# Shaping a nanobody against UPF0235 protein HOK11_00330

The nanobody covers a largely helical surface of UPF0235 protein HOK11_00330, from Alphaproteobacteria, along with adjoining loop and strand residues. Every structure and outcome here is a computed prediction, with no affinity measurement behind it.

Target sequence: MGVDRPWEVHKDGIRLRLRVTPRARHNAINGILDASAETGGPALKVSVTAPPADGKANAAVLALLAKALHVPKSSLSVIAGAAGRNKLIHIPGDGPTLIPMLEALVDEEAGSTAPKRGNERAKK

Starting nanobody: EVQLVESGGGLVQAGGSLRLSCAASGSISSRFLMRWYRQAPGKQRELVASIFKGGKTVYVDSVKGRFTISRDNAENTLYLQMNSLKPEDTAVYYCWDWPGSDPDDGYWGQGTQVTVSS

Here is the predicted structure of the unmutated complex.
Amino acid sequence: MGVDRPWEVHKDGIRLRLRVTPRARHNAINGILDASAETGGPALKVSVTAPPADGKANAAVLALLAKALHVPKSSLSVIAGAAGRNKLIHIPGDGPTLIPMLEALVDEEAGSTAPKRGNERAKK
Amino acid sequence: EVQLVESGGGLVQAGGSLRLSCAASGSISSRFLMRWYRQAPGKQRELVASIFKGGKTVYVDSVKGRFTISRDNAENTLYLQMNSLKPEDTAVYYCWDWPGSDPDDGYWGQGTQVTVSS
């Protein structure tokens, strides 16, 4: 039993597991979601402001990751889960360069950020 | 809208040091991701260093141990401390700020020239 990460290193890059929240107030990388039967392993939590329709959330997720990792957006691909909130992303490139960026996105302090707010729609 | 103004560039001998500053309009304490990039003549703009909202930093291999990215939230300023400078570090250095919520390419400063003579 080793340290579980939402990514796996392959010879052609990294496979990154995501849990995506569309229609969020901000684009953000929000730490690691623990493994579950639904995700099949740990996942990086990602919020995007884009709606889930017409591939807009997928495009926003790829744009967010591309900027955060300093890789071309066109090189990234959703290789599983395109229609769902649990997605698998292929990130081409050199693992030693990519992993430090990925670890910086999962900041220990980020998991204890501003107080959790309830969903506004839940009031109705 | 964010405005970014770099300063602190100049001419320095190899082995020397410079500290670059990037003054930002508005608070930088909540910004998602800030970076320094550089562009040497005839080359593509390249990443130098990143600092994330949580304070974590990442450097390209060519500058690790020599350069330090930091920010001063009270002064709304991003810094790049450059030590042990080499002629290969000669470039225009750009500050970049990305709030994370905009599909655009983020905000760029105008750049500051760093020239390292041998």

Numbering runs sequentially along each chain, without an antibody scheme. Each step makes swaps in the nanobody and is compared with the best design so far.

## Step 1

Q: F32 in CDR1 rests against target I29, and S101 in CDR3 grazes target N27. What does F32Y/S101T do?

A: It ranks lower, and the starting design stays. No reliable pose emerges; tyrosine's hydroxyl may be unwelcome beside a nonpolar isoleucine.

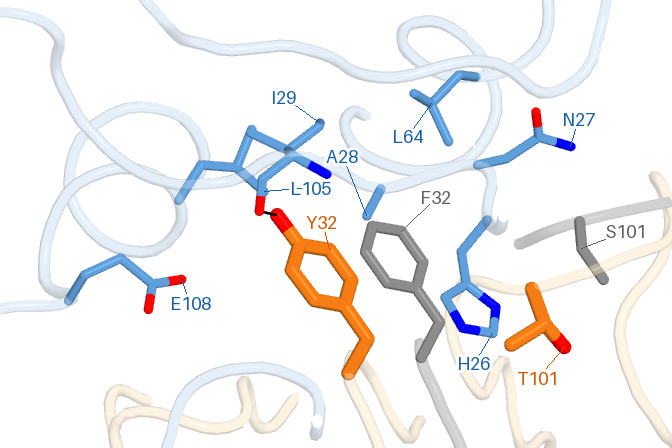
F32Y/S101T near target N27 and I29, with old side chains gray, new ones orange and target residues blue. Only one of the repeated predictions is pictured each time, with dashes for its possible hydrogen bonds; the text counts only contacts that most of the models share.

## Step 2

Q: F32V/G54N changes the ring on target I29 and a CDR2 glycine skimming target E109. How does it fare?

A: The pair ranks far lower and is dropped. Its placement is uncertain, though valine may be too short to cover I29.

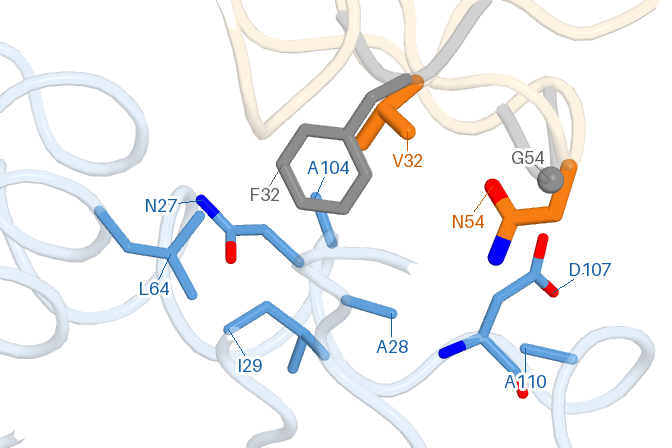
F32V/G54N laid onto the earlier pose, near target I29 and D107.

## Step 3

Q: In CDR3, W98 lies against target L64 and K67, while D105 forms a salt bridge with that lysine. What follows from W98F/D105W?

A: It is expected to hurt greatly and is discarded. The model finds no convincing pose, plausibly because K67 loses both a charge partner and a broad ring.

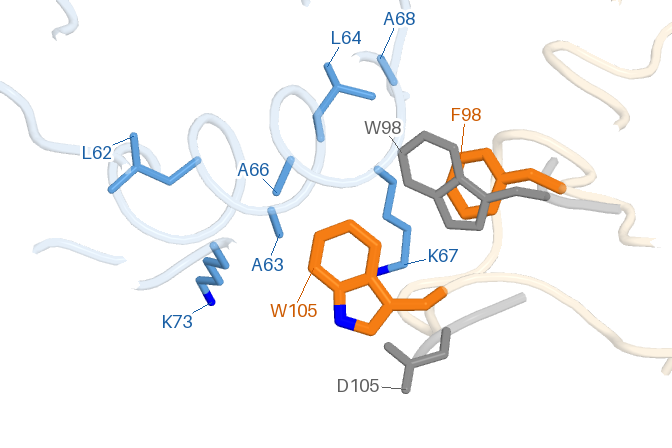
W98F/D105W laid onto the earlier pose, near target L64 and K67.

## Step 4

Q: In CDR2, K56 leans on target A104, and V58 on target P100 and M101. How does K56H/V58I compare?

A: It ranks lower and is set aside. With the binding position unresolved, contacts cannot explain the drop.

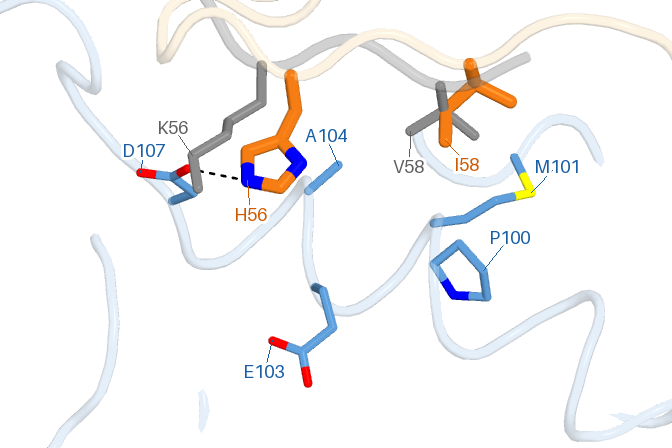
K56H/V58I near target P100, M101 and A104.

## Step 5

Q: F52 in CDR2 covers target M101, A104 and L105, and G54 brushes target E109. What about F52L/G54M?

A: The variant ranks far lower, lacks a dependable pose and is dropped. Leucine may cover this nonpolar helix face less well than a flat ring.

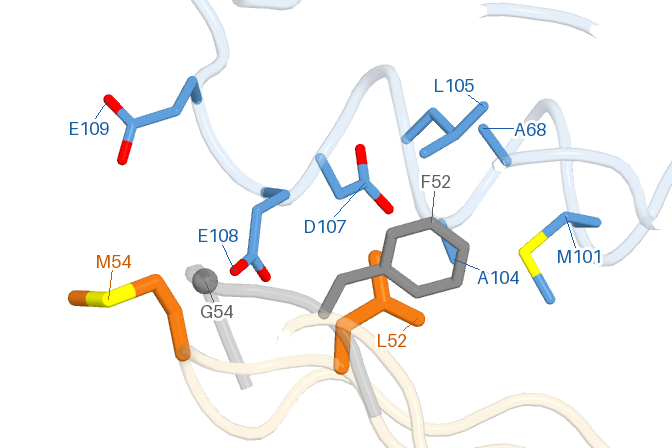
F52L/G54M near target M101, A104, L105 and E109.

## Step 6

Q: G54 hardly reaches target E109, and P103 in CDR3 only grazes target K67. What does G54R/P103A do?

A: It ranks higher and becomes the best design so far. R54 lies against target E108, G111 and S112, hydrogen-bonding through its own backbone to E108 and also bonding to G111's backbone. A103 just brushes target N27.

Elsewhere, binder L33 meets target A68, F52 reaches target E108, and K53 adds a backbone hydrogen bond to that glutamate. Arginine's long reach probably extends the interface along this helix, although neither swap is tested alone.

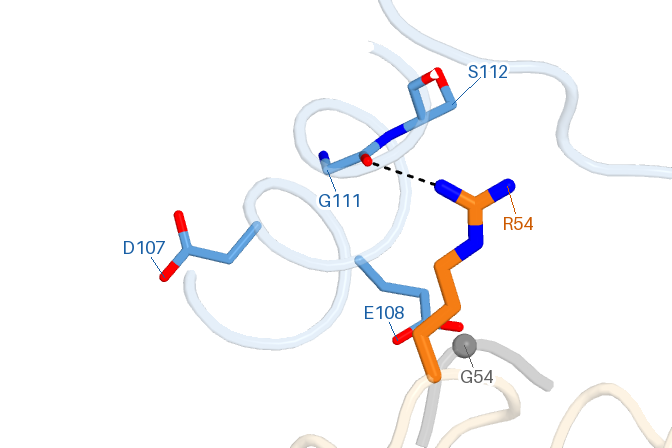
G54R near target E108, G111 and S112.

## Step 7

Q: F52 now spans target M101, A104, L105 and E108, while A103 skims target N27. How does F52T/A103T fare?

A: It is expected to hurt badly and is not kept. No trustworthy pose results; a small, polar threonine would probably leave the helix face exposed.

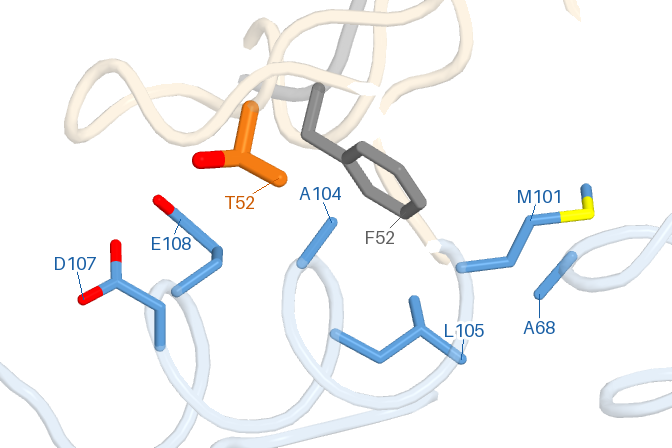
F52T near target M101, A104, L105 and E108.

## Step 8

Q: F52K/W96Y replaces the ring on target M101, A104, L105 and E108, plus a CDR3 tryptophan against target K67. What happens?

A: This pair ranks far lower and is discarded. The model cannot place it with confidence, and burying lysine's charge on a mostly nonpolar patch could be costly.

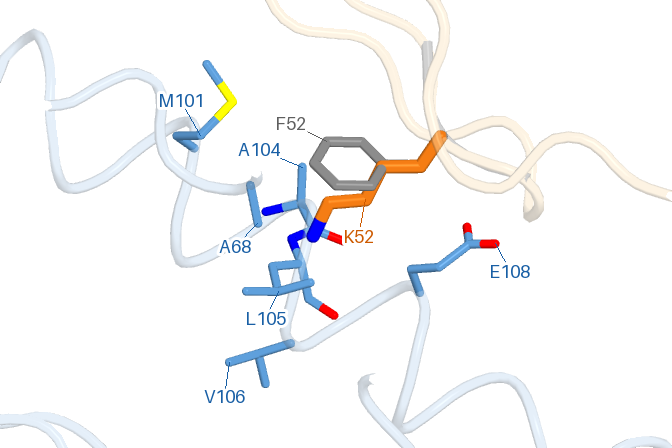
F52K laid onto the earlier pose, near target M101, L105 and E108.

## Step 9

Q: R54 contacts target E108, G111 and S112, and W98 covers target L64, K67 and A68. What comes of R54N/W98I?

A: A far lower rank rules it out. The pose is unsettled, but both replacements are smaller, so lost coverage at either site is plausible.

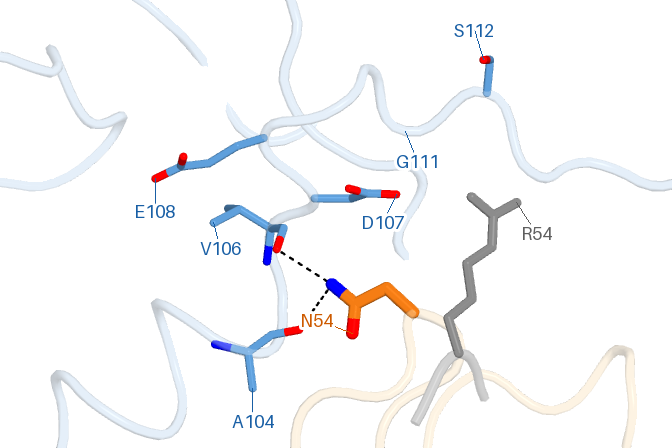
R54N near target E108, G111 and S112.

## Step 10

Q: F52 sits on target M101, A104, L105 and E108, and D102 in CDR3 lightly touches target N27. What does F52S/D102N do?

A: It ranks far lower, with no credible pose, and is dropped. Leucine, threonine, lysine and serine at 52 all accompany large falls, suggesting the ring matters, though each comes with a second swap.

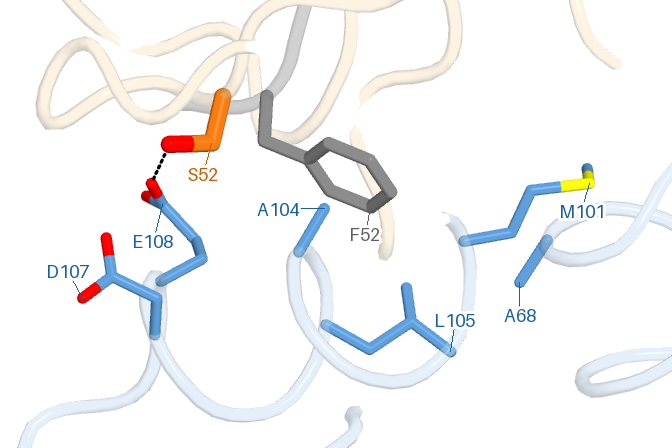
F52S near target M101, A104 and L105.

## Step 11

Q: V58 rests on target P100 and M101, and the backbone of D104 in CDR3 hydrogen-bonds to target K67. How does V58T/D104N compare?

A: It is expected to hurt and is not carried forward. T58 keeps valine's contacts, but N104 only grazes K67. Binder L33 and W98 lose target A68, and F52 loses target M101. R54 gains a hydrogen bond to target E108's backbone, apparently too little to offset the looser fit.

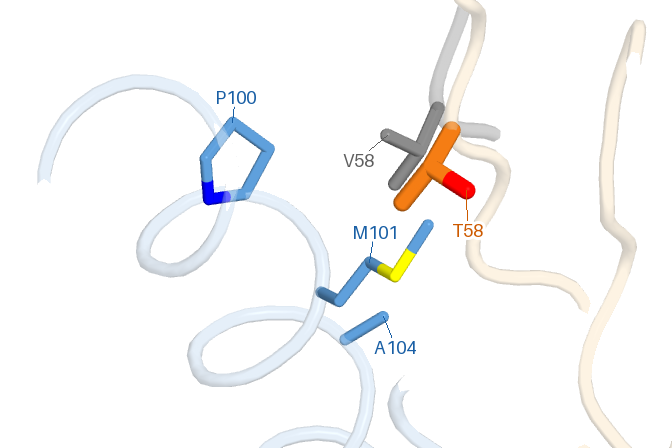
V58T near target P100, M101 and A104.

## Step 12

Q: V58 contacts target P100 and M101, while G100 in CDR3 skims target N27, A28 and L64. What follows from V58K/G100L?

A: The variant ranks far lower and is left behind, without a reliable pose. Lysine may suit the nonpolar patch poorly, or leucine may restrict the loop.

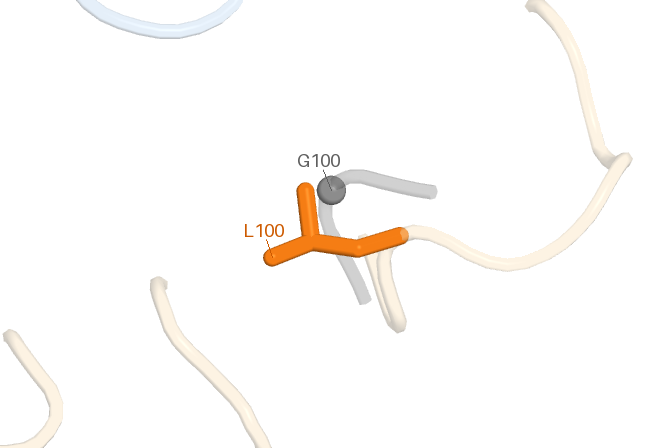
G100L laid onto the earlier pose, with no target residue close enough to be drawn.

## Step 13

Q: S50 in CDR2 brushes target M101, and G100 brushes target N27, A28 and L64. What about S50G/G100T?

A: It is expected to hurt greatly and is discarded. Its placement is unclear, and such light contacts do not explain the fall; altered backbone flexibility might.

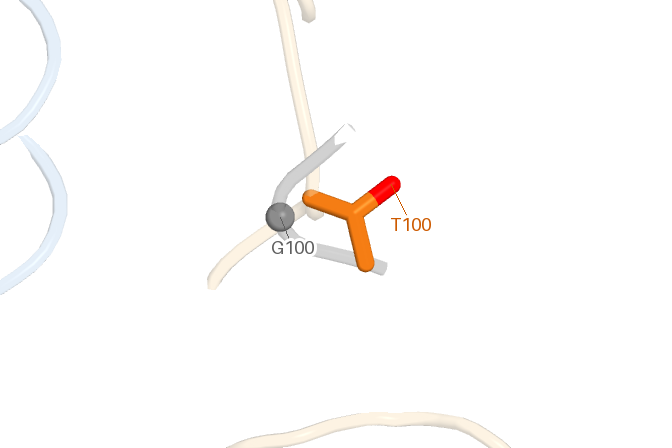
G100T, with no target residue close enough to be drawn.

## Step 14

Q: K56 lies against target A104 and D107, forming a salt bridge with the latter, and S101 grazes target N27. What does K56T/S101T do?

A: It ranks higher and takes over as the best design so far. T56 gives up the salt bridge, keeps A104 and hydrogen-bonds to target E108, while T101 still only grazes N27. A short hydroxyl side chain may fit here better than flexible lysine, though the swaps are not separated. S101T also appears in step 1, making F32Y the likelier cause of that drop.

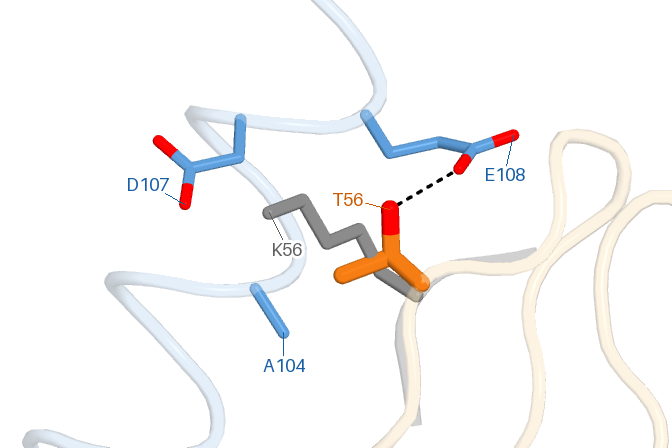
K56T near target A104, D107 and E108.

## Step 15

Q: D105 forms a salt bridge with target K67, and its CDR3 neighbour G106 has no lasting target contact. How does D105N/G106D fare?

A: The pair is expected to help and is carried forward. N105 makes no steady contact, and D106 takes over the salt bridge. Binder A103 now rests on target A63 and hydrogen-bonds to K67 through its backbone. Moving the negative charge along by one position seems to seat the loop better.

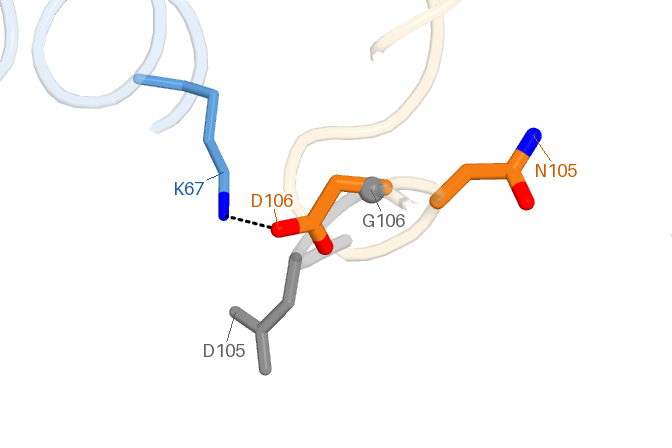
D105N/G106D near target K67, with the old binder laid onto the new pose.

## Step 16

Q: G100 skims target N27, A28 and L64, and D106 pairs with target K67. What comes of G100H/D106E?

A: It ranks far lower and is dropped. E106 keeps the salt bridge and lies along K67, while H100 has no lasting contact. Binder T101 gains target A28 but loses a backbone hydrogen bond to N27; A103 loses target A63, and L33 loses target A68. Since the charge pair survives, a reshaped loop is a plausible cause.

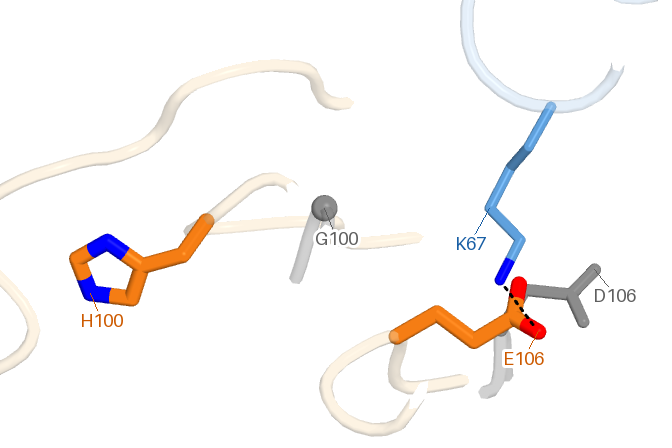
G100H/D106E, with target K67 drawn.

## Step 17

Q: S50 now sits against target M101, and D102 lightly touches target N27 and L64. What does S50P/D102K do?

A: It is expected to hurt substantially and is not kept. The pose shifts: P50 leaves M101, and K102 meets target H26. Binder F32 trades target I29 for E108 and D106 adds packing on K67, but L33 loses target A68 and R54 loses target G111. Proline's rigidity or the charge reversal could drive the shift.

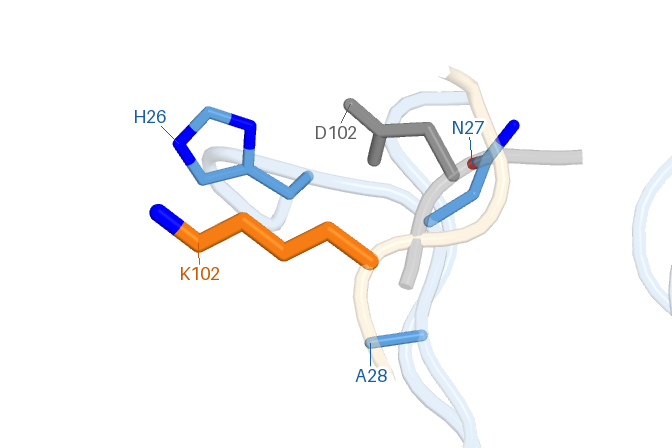
D102K near target H26, N27 and A28, with the old binder laid onto the new pose.

## Step 18

Q: R35 in CDR1 hydrogen-bonds to the backbone of target K67 and A68, and D106 forms a salt bridge with K67. How does R35K/D106G compare?

A: It ranks far lower, has no dependable pose and is discarded. Lysine lacks arginine's forked hydrogen-bonding tip, and glycine cannot form a salt bridge, so either loss may matter.

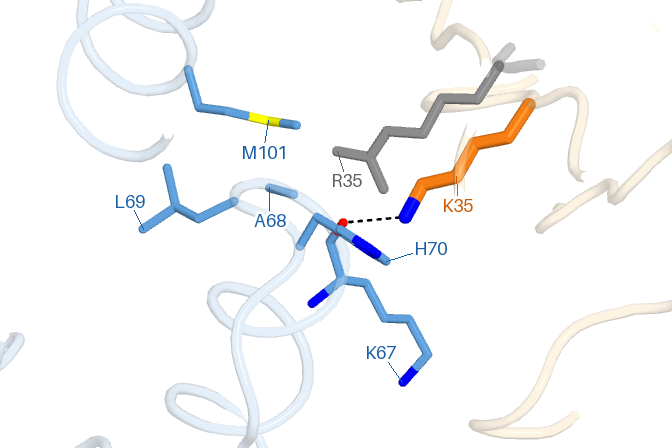
R35K near target K67, A68 and H70.

## The final design

The design from step 15 is the best overall. It carries G54R/K56T/S101T/P103A/D105N/G106D, ranks far higher than the start and has a confidently predicted interface.

Final nanobody: EVQLVESGGGLVQAGGSLRLSCAASGSISSRFLMRWYRQAPGKQRELVASIFKRGTTVYVDSVKGRFTISRDNAENTLYLQMNSLKPEDTAVYYCWDWPGTDADNDYWGQGTQVTVSS

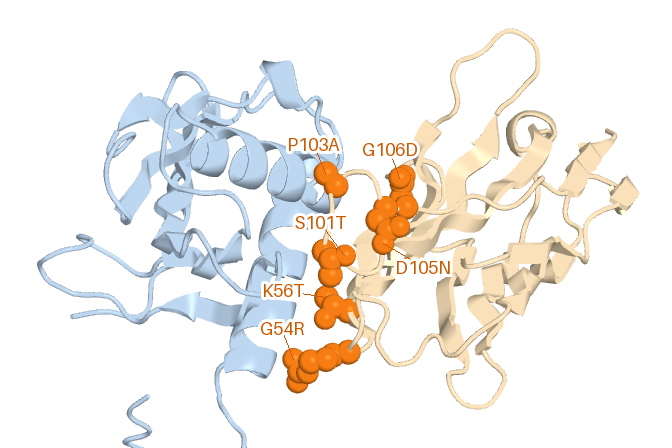
The final complex, with the target pale blue, the binder pale orange and side chains that differ from the start as orange spheres.

## What this target wants

Because swaps come in pairs, these preferences are inferences. On the target helix running from P100 to E108, the predictions favor an aromatic ring at binder 52, a compact nonpolar valine at 58, a short hydrogen-bonding threonine at 56 and a long arginine at 54. That arginine does sit near the like charge of target K116.

Around target K67, they favor tryptophans at binder 96 and 98, an arginine at 35 bonding to the target's backbone, a small alanine at 103 and an aspartate at 106. Binder F32 covers target I29 and L105, and L33 covers target A68. Framework Y37 and L47 meet target H70, though neither is varied.

The predictions argue against replacing the rings at binder 32, 52 and 98, adding a side chain at G100, putting proline at 50 or leaving target K67 without an acidic partner.